# Interface substitutions in a minibinder against a Pseudofrankia cupin

A loop phenylalanine, lying just ahead of an alanine-rich helix, is the landmark of this binding site on a cupin from an unclassified Pseudofrankia. The binder is a helical protein of 70 residues. All structures and outcomes here are computed predictions, and measured binding could differ.

Target sequence: MNVRRVLIGTSPGGESVVISDEVAPRSHDFVHTPGSGYAIVWDSPAELQLPFDGVDRSLEVDTFFPLPGETRFLAMTIPPDALSSSADFDAAAAAAEAAQYTPGAAAIFEADNPGMHATPTIDYSIVFDGEVWLALPSGEEVHLTRGDVVVLQGARHAWRNKSDRPATMYGVMIGAHK

Starting binder sequence: GRRRRTREEREEEIEELEELLFAIPFFAARIIFQAEENGGDDEHVERNLKQLEDAADDAREELEEVKAEQ

Structure prediction before any mutation:
Amino acid sequence: MNVRRVLIGTSPGGESVVISDEVAPRSHDFVHTPGSGYAIVWDSPAELQLPFDGVDRSLEVDTFFPLPGETRFLAMTIPPDALSSSADFDAAAAAAEAAQYTPGAAAIFEADNPGMHATPTIDYSIVFDGEVWLALPSGEEVHLTRGDVVVLQGARHAWRNKSDRPATMYGVMIGAHK
Amino acid sequence: GRRRRTREEREEEIEELEELLFAIPFFAARIIFQAEENGGDDEHVERNLKQLEDAADDAREELEEVKAEQ
């Protein structure tokens, strides 16, 4: 996905400046899971310091999800659930690509409950385009469309897409201590 | 001939193989769940599950080889 990221900072002289205006450099569109993709738009460390030190931490983080105290600004596309039933879907290639581009993510997903996971984070999310269904372990689902917001506080959940086209979500994940 | 891996290279390869072994069950469960929802026995589903099983077997064998270099 092409997320235009405008980064603003303060010059040594104290003026507001555009540091960069580019497609978010830490992003990936999955070849073997079409309609899936992400951008790690930004990462801020647990201890914040101003003025901005010039380091793009989205390029330095080794894990997909934030560590305790970090904030991670994410954009994600979620493909239709039926993708895995398509004749063209290559699950082994999809697994290999996921292992490469989302380090640390696979281990949090439940093996027998597709997409169900919990992170030690507080998440602020908005549906930017399309539709998603927030599935809970009870079997309850919450249908969400453009402009709807979700706050998650370490709860087990899964994102489902029962529509026939990709959905886009933006959010900030805040690493918490357990 | 293949050169001997450094300690860092071994650790990276182990991590990659372990990430793959975590990802495989996720995709297998997704395929099975969707096949049950659609009520179908599908040649495509069987092929994908077999390919995932083979990928897992290959990853486990490679992981044993890399760990044995220690």

Binder helix 1 lies against target F89 and the helical face formed by target A94, A95, A98 and A99, while helix 2 meets the target between S86 and A92. Each trial makes substitutions in the parent, meaning the best binder so far, and is compared with it.

## The alanine-rich helix and its flanking loops

Trial 1 introduces A23L, I31R and Q34K, which presumably make the binder far inferior to the parent in binding the target. These helix 1 positions originally touch target A95, the F89 and A91 pair, and D81, respectively. The variant cannot be placed reliably. Crowding at position 23 or a charge against the target's phenyl ring could be responsible.

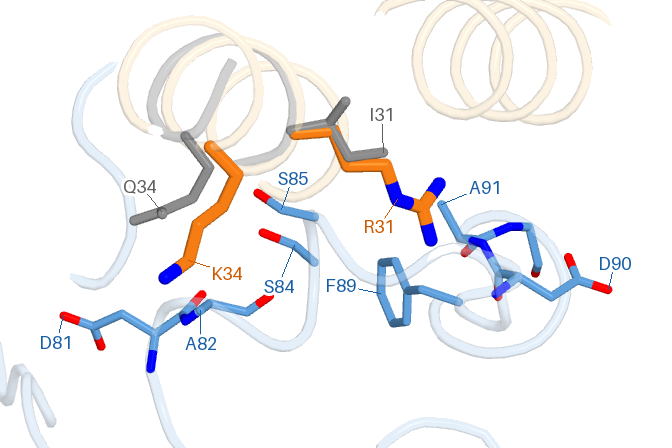
Q34K and I31R, overlaid on the parent's pose near target D81, F89 and A91, with old side chains gray, new ones orange and target residues blue. These views use one predicted model apiece and draw its polar contacts as dashes; the text follows the consensus of the predictions, so the two can differ.

Carrying A23P, P25I and R47H, the trial 2 complex is predicted to be less stable than the parent's. Binder P23 extends its contact from target A95 to A98, A99 and A106, and I25 settles against target A111, while H47 has no consistent partner. However, binder E19, L20 and F27 lose contact with target A99, A95 and A98, respectively, suggesting that the relocated proline disturbs how helix 1 sits.

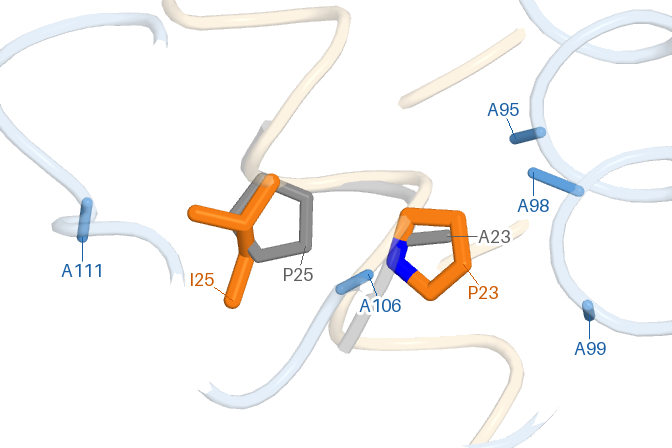
A23P and P25I beside target A95, A98, A99, A106 and A111.

The computed consequence of Q34T and N48W in trial 3 is weakened binding. On helix 2, N48 hydrogen bonds to the backbone of target F89 and A91; tryptophan only rests against these residues and L83. New backbone bonds appear, including one from T34 to target D81, but binder F27 and I31 both leave target F89. The bulky indole may disrupt that nonpolar cluster.

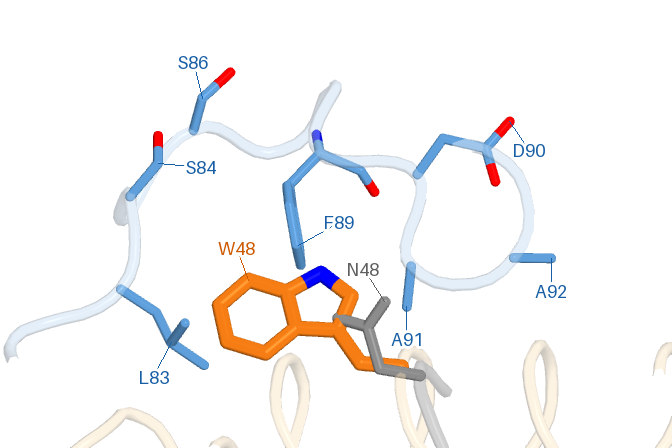
N48W beside target L83, F89 and A91.

In trial 4, the binder with L20N and F26L is expected to underperform the parent by a wide margin. L20 normally covers target A95 and A96, and F26 meets target F109. No dependable arrangement emerges for the variant. A polar amide plausibly suits the alanine methyl groups poorly, and leucine gives up an aromatic pairing, but the effects are not separated.

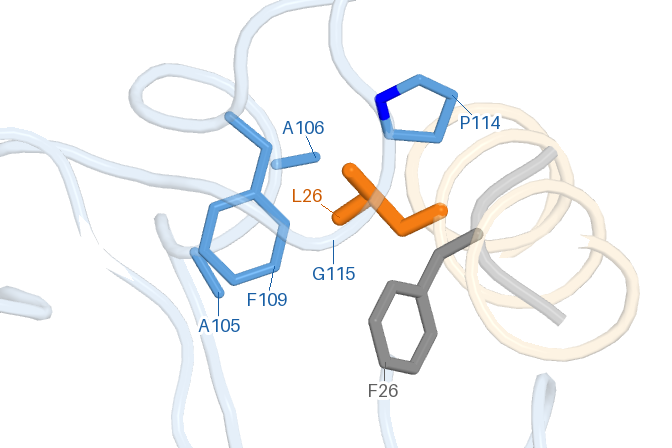
F26L near target A106, F109 and P114.

The trial 5 mutant, E19R with R47M, is classified by prediction as strongly affinity-reducing. R19 keeps the glutamate's contacts with target A99 and P103 but lacks its hydrogen bond to the G104 backbone. M47 loses a marginal contact with target A87, and binder R30 leaves target S84. Charge reversal may matter, although these modest contact changes do not explain so large a loss.

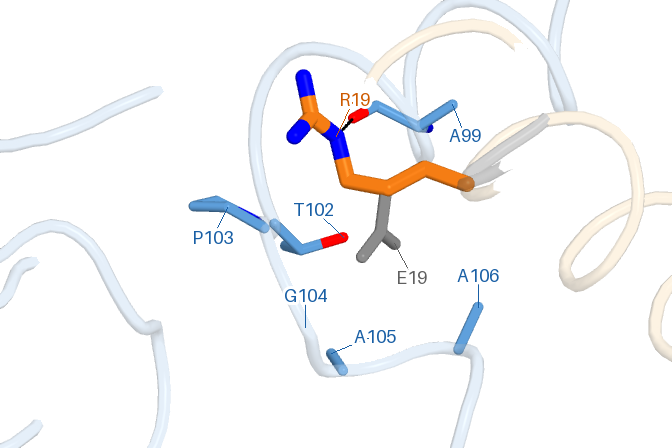
E19R beside target A99, P103 and G104.

In trial 6, F22H and L52I presumably leave the binder far inferior to the parent in binding. F22 on helix 1 lies against target A106 and A107, and L52 on helix 2 against target A91 and A92. The variant's placement is uncertain. Either the more polar histidine or the β-branched isoleucine could fit these small nonpolar patches less well.

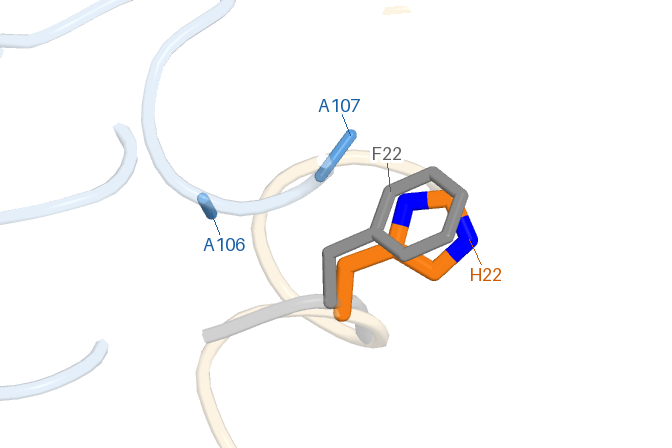
F22H, overlaid on the parent's pose beside target A106 and A107.

With L20Y and F33Y, the modelled trial 7 complex appears less stable than the parent's. Y20 retains the leucine's contacts with target A95 and A96, while Y33 stays on target P114 and adds a hydrogen bond to R160. The contacts do not account for the decline, and the starting binder remains the parent.

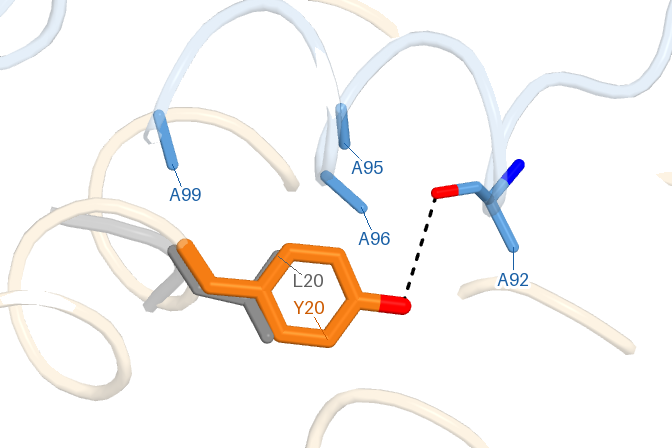
L20Y beside target A92, A95, A96 and A99.

## Around target D81, F89 and P114

In trial 8, the predicted consequence of I31V and N38Y is strengthened binding. The smaller V31 keeps target F89 and releases A91. Farther along helix 1, N38 only grazes target S85, whereas Y38 lies against D81 and A82 and hydrogen bonds to D81. This added hold is a plausible source of the gain, though neither substitution is tested alone. Both are carried forward.

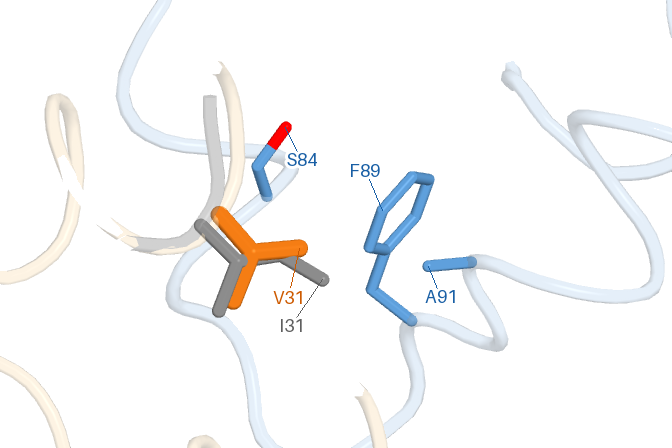
I31V beside target S84, F89 and A91.

The trial 9 binder, with E19Q, F33Y and L52F, is expected to fall far short of the new parent. In that parent, E19 bonds to the target G104 backbone, F33 touches target P114 and R160, and L52 covers target A91 and A92. The variant has no trustworthy placement, so the cause is unresolved; one possibility is that phenylalanine is too bulky at position 52.

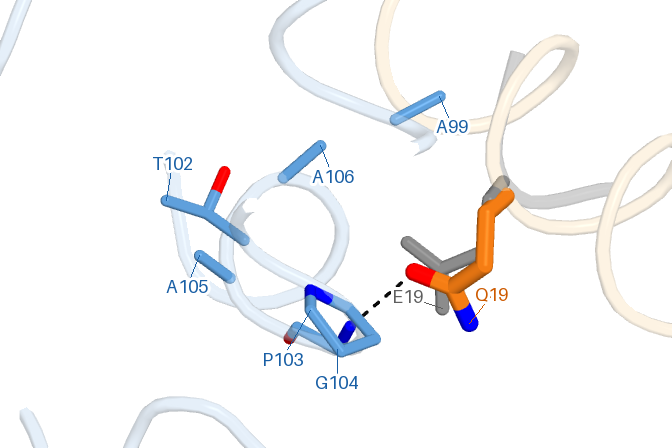
E19Q near target A99, P103 and G104.

The trial 10 mutant, R30L with F33L, is computed to be roughly affinity-neutral. L30 still touches target S84 without the arginine's hydrogen bond, and L33 keeps target P114 but no longer reaches R160. The lost interactions seem either to contribute little or to be offset. The parent is unchanged.

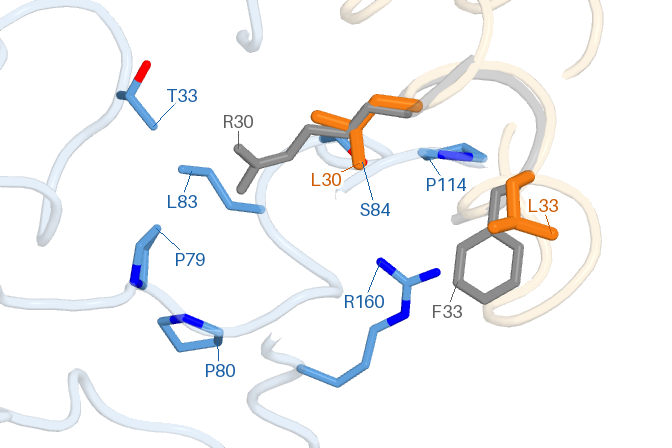
R30L and F33L near target S84, P114 and R160.

For target binding, I24M and A29G in trial 11 presumably make the binder inferior to the parent. Position 24 only brushes target A95 with either side chain, while glycine removes the methyl group with which A29 rests on target P114. Glycine also tends to destabilize helices, so it may cost both packing and rigidity.

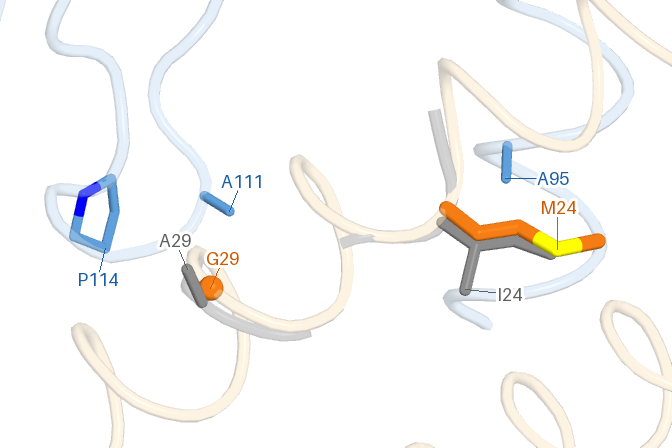
A29G and I24M near target A95, A111 and P114.

Carrying F27L and Q34W, the trial 12 complex is predicted to be about as stable as the parent's. L27 keeps target F89, A94 and A95 but loses A98. W34 gives up a hydrogen bond to the target D81 backbone, lies against D81 and R160, and bonds to S85 through its own backbone. Elsewhere, binder H44 gains a bond to the target S84 backbone and A29 leaves target P114. Gains and losses may cancel, and neither substitution is kept.

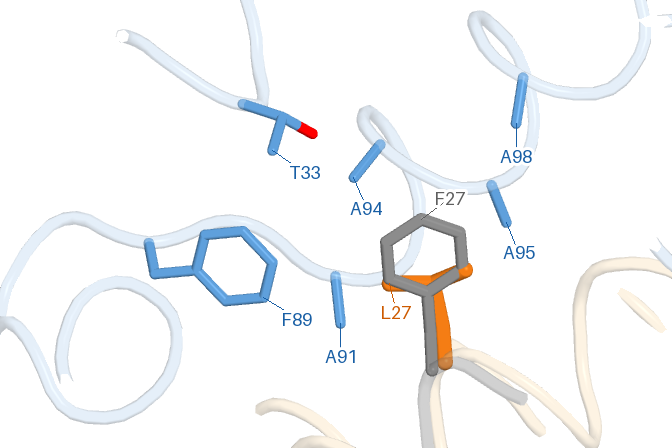
F27L beside target F89, A94, A95 and A98.

The modelled consequence of F22A, A29Q and H44N in trial 13 is stronger binding. Q29 reaches target A111 and hydrogen bonds to its backbone, where alanine had rested on P114. The other positions lose contact: A22 only skims target A106, and N44 touches target A87 without the histidine's backbone bonds to S86 and A87. The new bond may outweigh these losses, or the smaller residues may let the helices settle better. All three substitutions enter the parent.

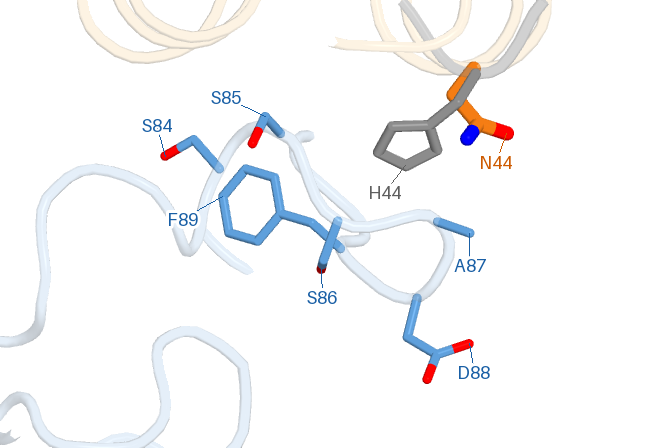
H44N beside target S86, A87 and F89.

## Along binder helix 1

In trial 14, the binder with I24T and Y38F is predicted to underperform the parent. T24 stays at the fringe of target A95. F38 keeps its ring against target D81 and A82 but lacks the hydroxyl that bonds to D81. This supports a role for that bond, although threonine could also weaken the helix.

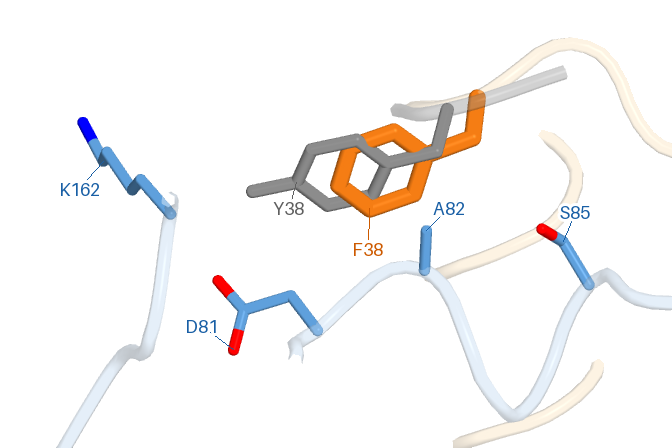
Y38F beside target D81 and A82.

Prediction classifies the trial 15 mutant, A22D with F27H, as affinity-reducing. D22, like alanine, hardly engages target A106. H27 retains target A94 and A95 but loses F89 and A98. Since leucine keeps F89 and is tolerated in trial 12, position 27 probably needs nonpolar character more than an aromatic ring.

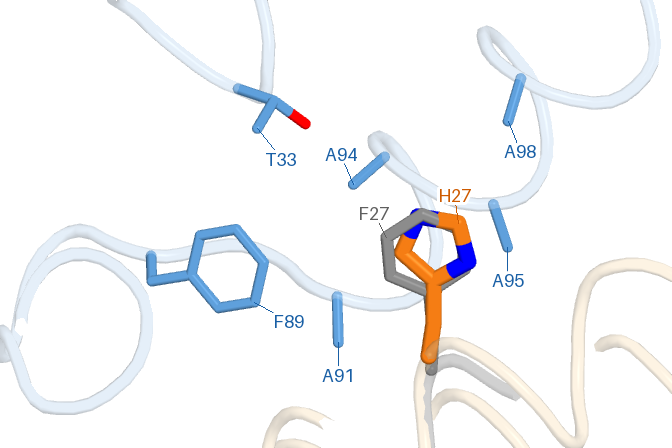
F27H near target F89, A94, A95 and A98.

In trial 16, L20P and R30L presumably make binding far inferior to the parent's. P20 abandons target A95 and A96 for A99, while L30 stays against target S84 as arginine does. R30L is tolerated in trial 10, so suspicion falls on the proline, which removes the leucine's nonpolar reach and cannot donate a helical backbone hydrogen bond.

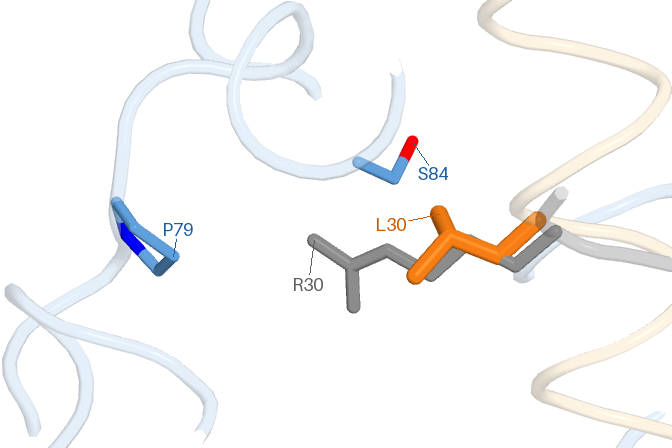
R30L near target P79 and S84.

With R30E and Q34A, the computed trial 17 complex appears more stable than the parent's. E30 trades the arginine's contact with target S84 for a salt bridge to target R160. A34 sits against target S84 and S85, and binder F33 picks up the contact with target D81 that glutamine had made. Charge complementarity is a likely contributor, perhaps helped by the room alanine leaves. Both substitutions are carried forward.

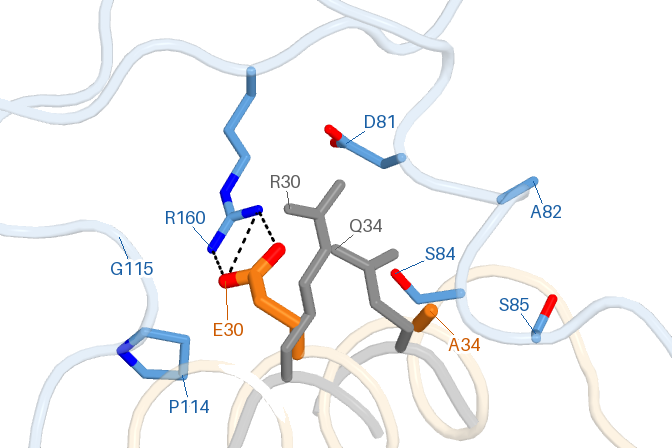
Q34A and R30E near target D81, S84, S85 and R160.

In trial 18, the expected consequence of E19N and F33Y is essentially preserved binding. N19 keeps target A99 and P103 without bonding to the G104 backbone, and Y33 touches target D81, P114 and R160 as phenylalanine does. The G104 bond thus seems dispensable here, and F33Y looks a less likely cause of the losses in trials 7 and 9. The parent is retained.

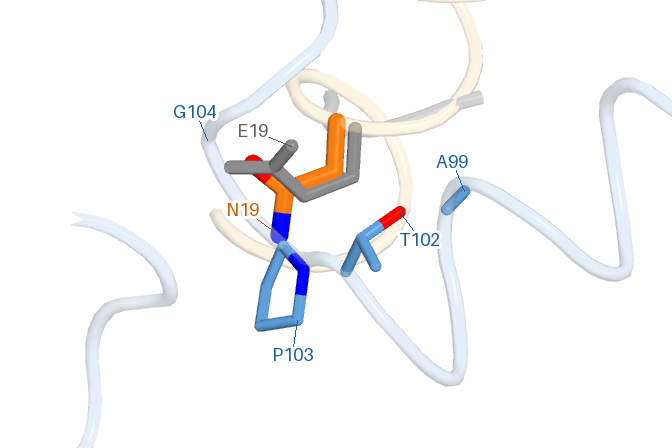
E19N beside target A99, P103 and G104.

## The interface as a whole

The best design is that of trial 17, which carries F22A, A29Q, R30E, I31V, Q34A, N38Y and H44N. Its interface is confidently modelled, and its predicted binding is far better than the starting binder's.

Final binder sequence: GRRRRTREEREEEIEELEELLAAIPFFAQEVIFAAEEYGGDDENVERNLKQLEDAADDAREELEEVKAEQ

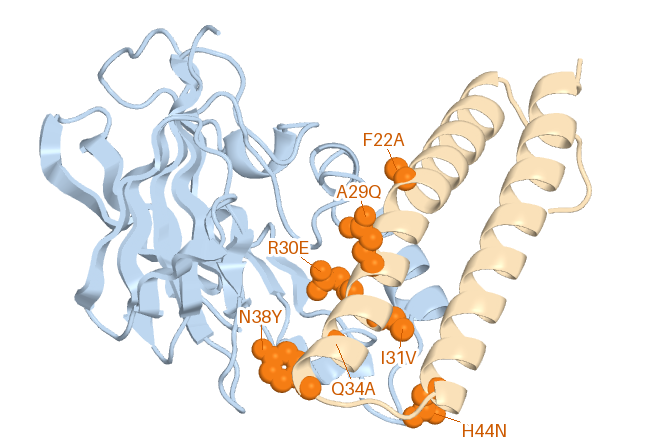
The final complex, with the target pale blue, the binder pale orange and side chains that differ from the start as orange spheres.

The predictions favor a nonpolar center: binder L20, A23 and F27 on the target's alanine-rich helix, F27 and V31 on target F89, F26 on target F109, and L52 on target A91 and A92. Around it they favor polar groups with specific partners. These are an acid at position 30 for target R160, a tyrosine at 38 for target D81, and Q29, R47 and N48 for the target backbone at A111 and between A87 and A91. Smaller residues are accommodated at binder positions 22, 34 and 44, and position 33 can accept leucine or an aromatic ring against target P114.

Because substitutions are always tested in groups, individual preferences remain inferences. With that limit, the predictions argue against proline at binder positions 20 and 23, glycine at 29, arginine at 19, polar or charged side chains in the nonpolar center, and added bulk at 20, 23, 48 or 52.